The target is a bacterial glyoxalase-like domain protein. Its binding site is a surface of strands, carrying both nonpolar and charged side chains, bordered by loops. The binder is a 72-residue miniprotein that faces this site mainly with its first helix. All structures and binding outcomes here come from prediction, and none has been measured.

Target sequence: MQTHYLEIVTPDVDATCSALERIHGTTFSDPQMELGDARIAEMSDGGTIGVRAPMHSAEEAVARPYVLVEDIDAAVEAAREAGGEIALPPMEIPGRGKCAIYLLGGNQFGLWQTLP

Starting binder: GVLDDDGERKLFIFEYDGKVYVLIKDGSDIEVVEVPLSIAYAYAPVMYAKYDIIFADELSEDELEELYEYVQ

Predicted complex (target, then binder):
Amino acid sequence: MQTHYLEIVTPDVDATCSALERIHGTTFSDPQMELGDARIAEMSDGGTIGVRAPMHSAEEAVARPYVLVEDIDAAVEAAREAGGEIALPPMEIPGRGKCAIYLLGGNQFGLWQTLP
Amino acid sequence: GVLDDDGERKLFIFEYDGKVYVLIKDGSDIEVVEVPLSIAYAYAPVMYAKYDIIFADELSEDELEELYEYVQ
Repeated sequence: MQTHYLEIVTPDVDATCSALERIHGTTFSDPQMELGDARIAEMSDGGTIGVRAPMHSAEEAVARPYVLVEDIDAAVEAAREAGGEIALPPMEIPGRGKCAIYLLGGNQFGLWQTLP
Repeated sequence: GVLDDDGERKLFIFEYDGKVYVLIKDGSDIEVVEVPLSIAYAYAPVMYAKYDIIFADELSEDELEELYEYVQ
């Protein structure tokens, strides 16, 4: 099991990015449109962390991991069979593959299928 | 109607009959998912580059009624 993307939702994007840059010695990008204007940094283990603003006043701050999968349709069915609730069905992200979101144990989890 | 536009990609977040829905429109293709209230507005970011996200408070009553027909 490998985290491909760690999504951080925060009202304080630039401050959070600046803090993480100081804590970890990294550099966050300019906003990436395909990731909800998230600023991203590469993690040393090969994953990516992204920091973005809430998209609506009702959206709460969250840290949501997206686990890498080979077949997202199969992974969604496995999540459902395990008692998870599908919150976002598999959706294409331009240039980055497909993502889905499920709910399990009171937490939000992502699935990520990269491009071939 | 708001759902008649082939070739546009829109994601609608709205409430009907005490439940929260996400309606995913890709041209003429429409999927609807009921979401728990606790995550209703968490939907957007991996979808943002491909979909215009439209919240219920941006829609007229007539547009909302069009969405309601899909969940009745």

Substitutions always refer to the binder. Each mutant is made from the reference, the best design so far, and compared with it.

## Mutant 1: S38D/Y41A/K50Q

Binder Ser38 has no steady contact, Tyr41 rests against target His56, Ala58 and Glu59, and Lys50 forms a salt bridge with target Glu92 while touching Pro94. The computed effect on binding is negative. No reliable pose emerges, so the cost cannot be traced to one substitution.

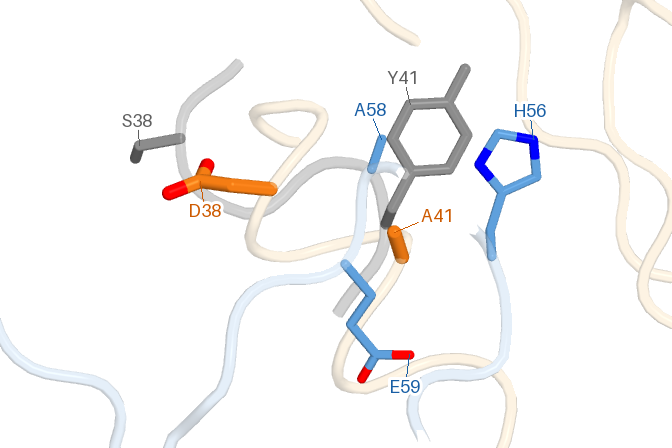
Y41A and S38D overlaid on the reference pose near target His56, Ala58 and Glu59, with old side chains gray, new ones orange and target residues blue. In every panel, a dashed line is a polar contact in that particular model; the description keeps to bonds found in a majority of the models.

## Mutant 2: I24L/Y41W/I53K

Binder Ile24 grazes target Met91, Tyr41 meets the His56 loop, and Ile53 has no steady partner. The change seems to hurt predicted binding, and the pose is uncertain. Tryptophan may crowd the loop, though either strand substitution could instead disturb the binder's fold.

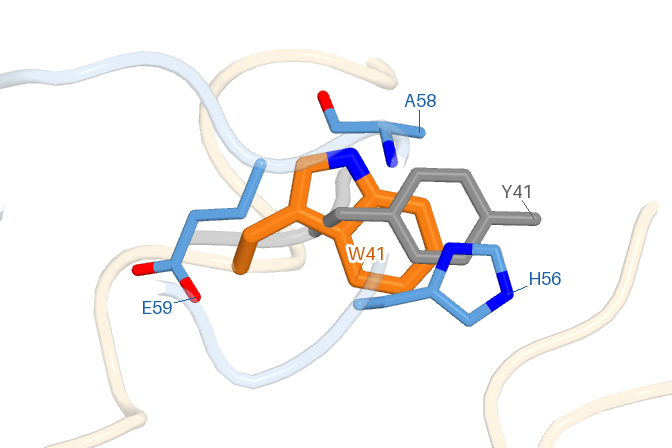
Y41W overlaid on the reference pose, with target His56, Ala58 and Glu59.

## Mutant 3: P36E/Y43L/Y51F

Binder Tyr43 hydrogen-bonds to the backbone of target Ala87 and packs against it and Leu88. Pro36 brushes target Glu85, while Tyr51 makes no lasting contact. Predicted binding deteriorates, with no trustworthy pose. Leucine cannot supply tyrosine's hydrogen bond, which is one possible cause.

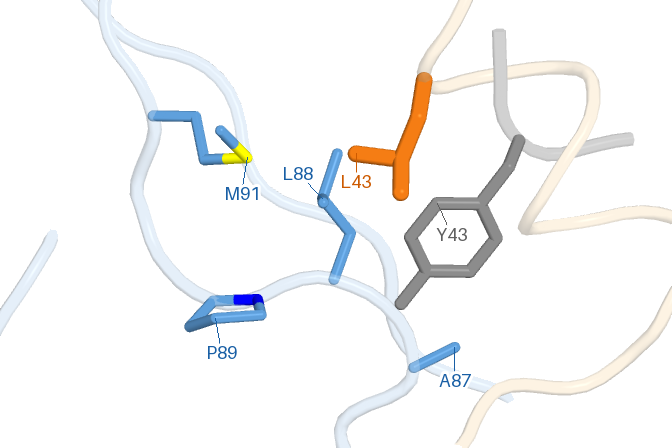
Y43L beside target Ala87, Leu88, Pro89 and Met91.

## Mutant 4: A42L/A49G/K50I

Binder Ala42 lightly touches target Arg64, Ala49 lies against Met33, Glu34 and Pro94, and Lys50 pairs with Glu92. This mutant is expected to bind more loosely. Its placement is unresolved, so crowding by Leu42 is only a guess.

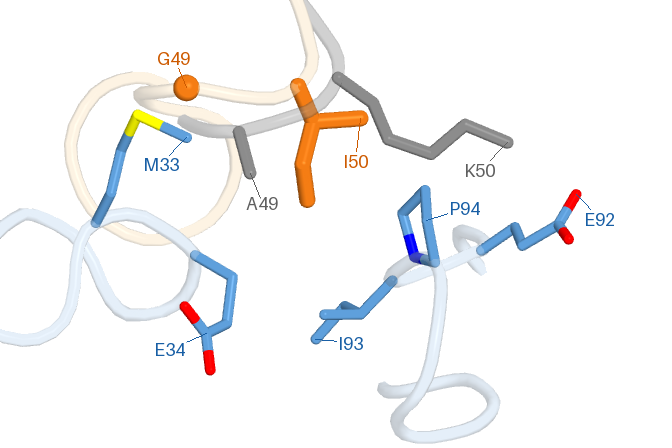
K50I and A49G with target Met33, Glu34, Glu92, Ile93 and Pro94.

## Mutant 5: V2I/Y41A/P45I

Binder Val2 has no steady contact, Tyr41 lies along the target's His56 loop, and Pro45 sits against its Arg52 and Met55. The model predicts a looser grip and finds no convincing pose. Isoleucine may be too bulky at 45, but it is not tested alone.

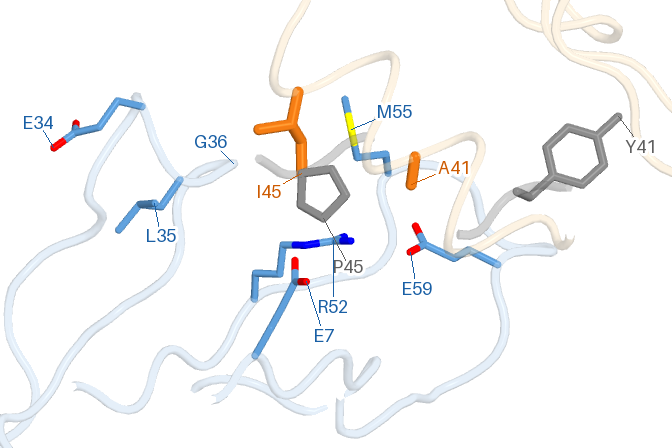
P45I and Y41A with target Glu7, Glu34, Leu35, Gly36, Arg52, Met55 and Glu59.

## Mutant 6: Y41L/K50R/F55Y

Binder Tyr41 and Phe55 both touch target His56, with Phe55 also reaching Met55, and Lys50 pairs with target Glu92. The computed result is unfavorable. Two of these swaps are conservative, yet the pose becomes uncertain, leaving no contacts to explain why.

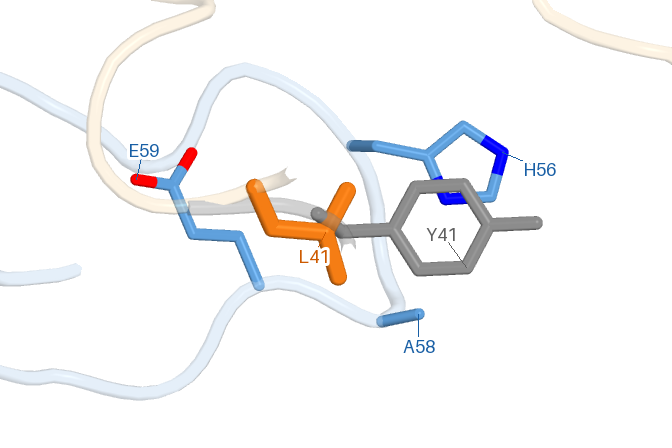
Y41L overlaid on the reference pose beside target His56, Ala58 and Glu59.

## Mutant 7: K19D/Y41A/P45A

Binder Lys19 has no steady partner, Tyr41 covers the target's His56 loop, and Pro45 meets its Arg52 and Met55. The change seems to help predicted binding, and this mutant becomes the reference.

Ala41 touches target Met55 and Glu59. Ala45 keeps proline's packing and adds a backbone-to-backbone hydrogen bond with target Gly36, plausibly because alanine has the amide hydrogen that proline lacks. Asp19 makes no steady contact. Binder Leu37 and Ser38 gain contacts while some packing elsewhere is lost, suggesting that the helix settles differently. Y41A also appears in mutants 1 and 5, so its companions evidently matter.

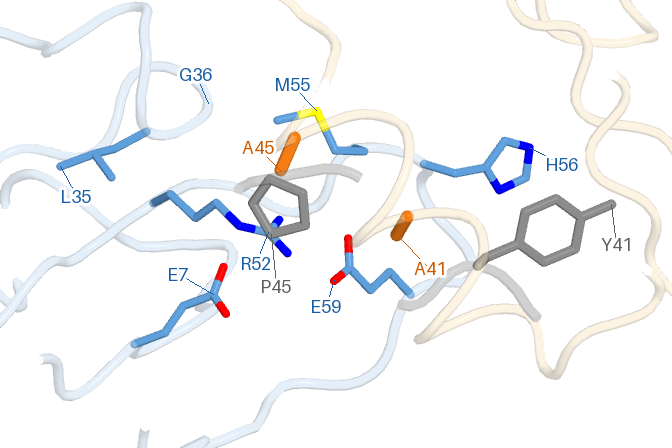
P45A and Y41A with target Glu7, Leu35, Gly36, Arg52, Met55, His56 and Glu59.

## Mutant 8: L37Y/S38D

Binder Leu37 packs against target Ala58, and Ser38 hydrogen-bonds to target Gln108. Modelled binding improves, and both substitutions are carried forward.

Tyr37 spreads across target His56, Ala58 and Glu59, hydrogen-bonding to His56, as binder Asp57 now does too. Asp38 bonds to the backbone of target Glu60, despite their like charges. The added polar contacts may explain the gain, but neither substitution is isolated.

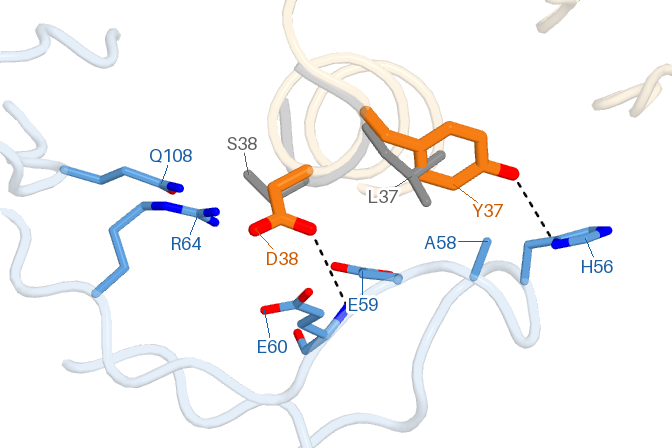
L37Y and S38D with target His56, Ala58, Glu59, Glu60, Arg64 and Gln108.

## Mutant 9: Y37W/A45V/Y48Q

Binder Tyr37 bonds to target His56, and Ala45 to Gly36. Tyr48 lies over target Met33, Gly36 and Asp37, hydrogen-bonding to the last. The mutant is predicted to bind much as before, so the reference stays.

Trp37 and Val45 keep packing but lose their hydrogen bonds, while Gln48 bonds to the backbone of target Met33. New contacts, including Val45 against target Leu35, may offset the losses.

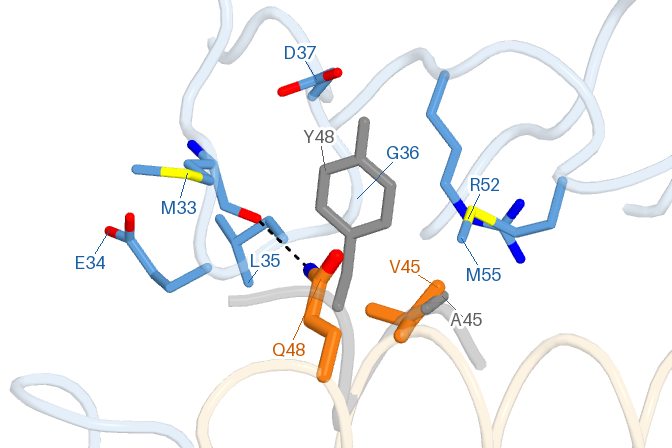
A45V and Y48Q with target Met33, Glu34, Leu35, Gly36, Asp37, Arg52 and Met55.

## Mutant 10: D38N/A42P

Binder Asp38 bonds to the backbone of target Glu60, and Ala42 skims Arg52, Arg64, Leu88 and Ile101. The predicted grip is far looser, with no dependable pose. Proline within a helix removes a backbone hydrogen bond, making it a natural suspect, although Asn38 may contribute.

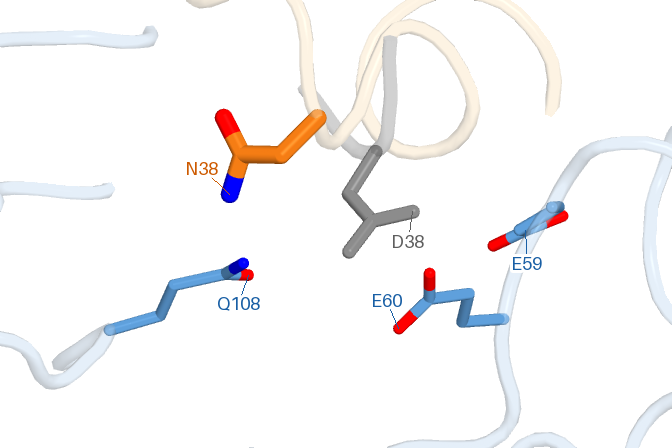
D38N overlaid on the reference pose, with target Glu59, Glu60 and Gln108.

## Mutant 11: D38E/A44L/D57Y

Binder Asp38 bonds to the target's Glu60 backbone, Ala44 touches its Met55, and Asp57 bonds to its His56. The computed effect is strongly negative, and the binder cannot be placed reliably. All three side chains grow, so crowding is plausible.

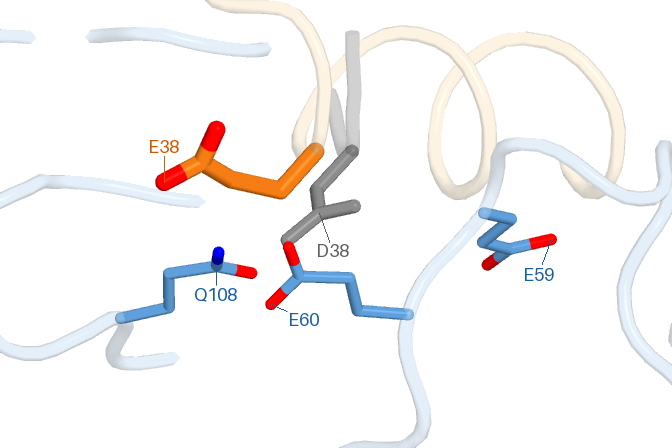
D38E overlaid on the reference pose near target Glu59, Glu60 and Gln108.

## Mutant 12: Y48K/A49G/K50Q

Binder Tyr48 hydrogen-bonds to target Asp37, Ala49 touches Met33, and Lys50 now only packs against Pro94. The change seems to help predicted binding greatly, making this the new reference.

Lys48 forms a salt bridge with target Asp37 while still packing against Met33 and Gly36. Gly49 makes only faint contact, and Gln50 bonds to the target's Pro94 backbone. Binder Tyr43 also gains a bond to the target's Glu92 backbone. Charge pairing and glycine's flexibility may together seat the end of the helix better. A49G and K50Q each appeared in an earlier losing mutant, so context seems important again.

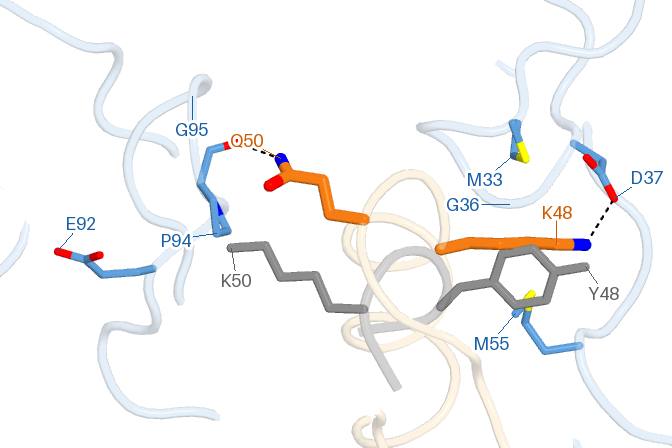
Y48K and K50Q with target Met33, Gly36, Asp37, Met55, Glu92, Pro94 and Gly95.

## Mutant 13: A41Y/K48Y/G49A

Binder Ala41 touches target Met55 and Glu59, Lys48 pairs with Asp37, and Gly49 grazes Met33 and Glu34. All three revert to their starting residues. Predicted binding deteriorates sharply.

Both tyrosines pack more widely and Ala49 meets target Met33, but the salt bridge becomes a hydrogen bond. Binder Tyr37 loses target His56 and Ala58, perhaps displaced by Tyr41. More packing need not mean a better fit.

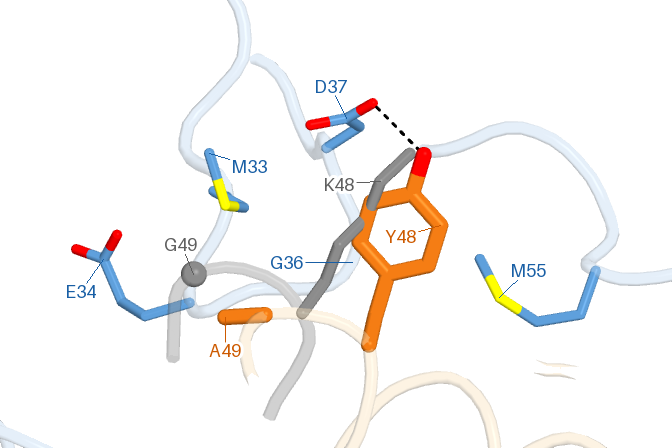
K48Y and G49A with target Met33, Glu34, Gly36, Asp37 and Met55.

## Mutant 14: V33I/Y37L

Binder Val33 touches target Met91, and Tyr37 bonds to His56 while covering Ala58 and Glu59. The mutant is expected to bind about as before, and is not kept.

Ile33 retains target Met91, Leu37 keeps only Ala58, and binder Asp57 leaves His56. The hydrogen bonds to His56 therefore look dispensable in this background.

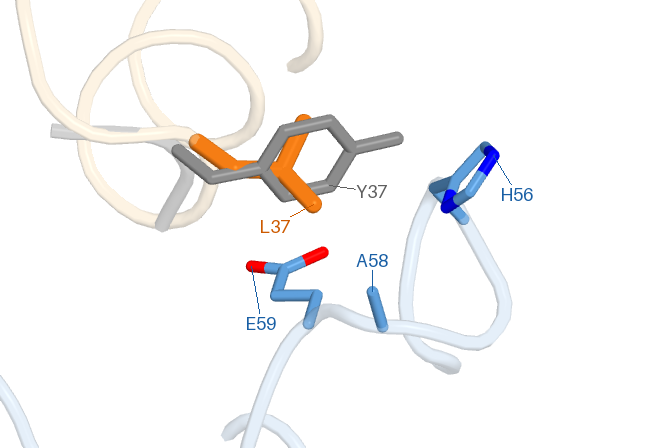
Y37L beside target His56, Ala58 and Glu59.

## Mutant 15: A41V/M47I/Q50E

Binder Ala41 meets target Met55 and Glu59, Met47 rests on Pro94, and Gln50 bonds to the Pro94 backbone. The modelled grip is looser than the reference's.

Val41 keeps the same partners, Ile47 shifts to target Ile93, and binder Ala45 loses Met55. Glu50 still packs but loses its hydrogen bond, as expected for a carboxylate, which cannot donate one. Valine and isoleucine also suit helices less well than the residues they replace, so the cost may be shared.

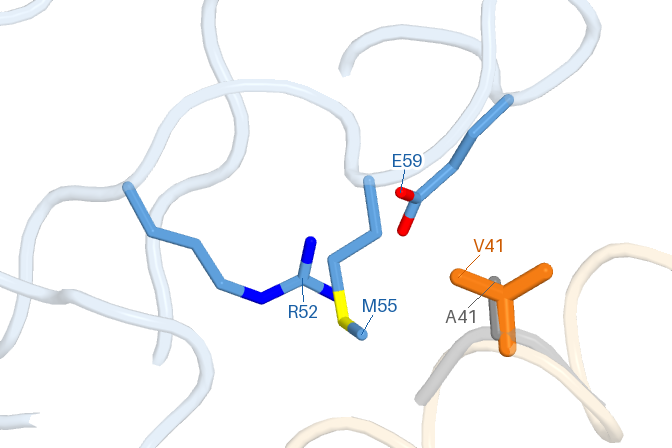
A41V with target Arg52, Met55 and Glu59.

## Mutant 16: V33I/D62E

Binder Val33 packs against target Met91, and Asp62 has no steady contact. The computed effect is flat, and the reference stays. Ile33 touches the same methionine and Glu62 finds no partner, consistent with both swaps being neutral.

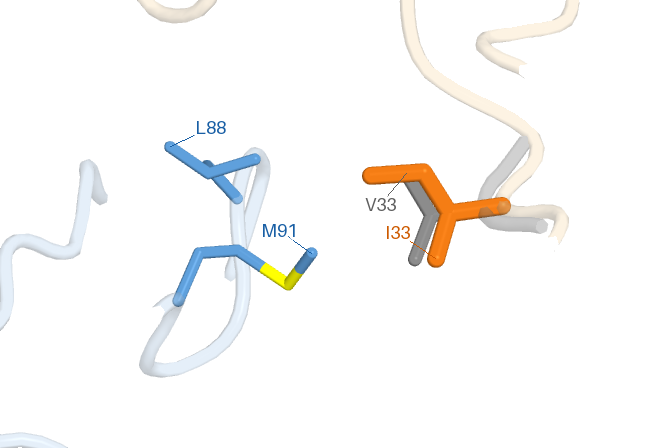
V33I beside target Leu88 and Met91.

## The final design

The best design is mutant 12, which carries K19D/L37Y/S38D/Y41A/P45A/Y48K/A49G/K50Q. It is predicted to bind far better than the starting binder, with a confidently modelled interface.

Final binder: GVLDDDGERKLFIFEYDGDVYVLIKDGSDIEVVEVPYDIAAAYAAVMKGQYDIIFADELSEDELEELYEYVQ

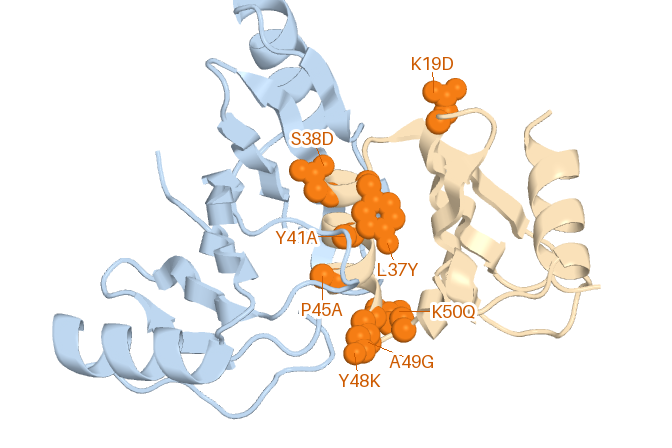
The final complex, with the target pale blue, the binder pale orange and side chains that differ from the start as orange spheres.

## What this target wants

The predictions favor a helix with nonpolar packing along the target's strands and polar contacts to its loops, though most evidence comes from combined substitutions. Binder Ile39, Tyr43 and Val46 cover the patch that includes target Leu88, Met91, Ile93, Ile101 and Trp112, while Met47 rests on Pro94 and Phe55 on Met55 and His56.

Small residues are favored at binder 41 and 45, with Ala45 offering its backbone to target Gly36, although valine at 45 is tolerated in one combination. At the end of the helix, the favored set is a positive Lys48 facing target Asp37, a flexible Gly49, and Gln50 donating a hydrogen bond to the Pro94 backbone. Asp38, which bonds to target Gln108 in the final model, is worth keeping. Binder 33 accepts valine or isoleucine, and 37 accepts leucine or an aromatic ring.

The predictions caution against proline within the helix, bulk at binder 41, 42 or 44, and giving up the polar contacts of Tyr43, Lys48 or Gln50.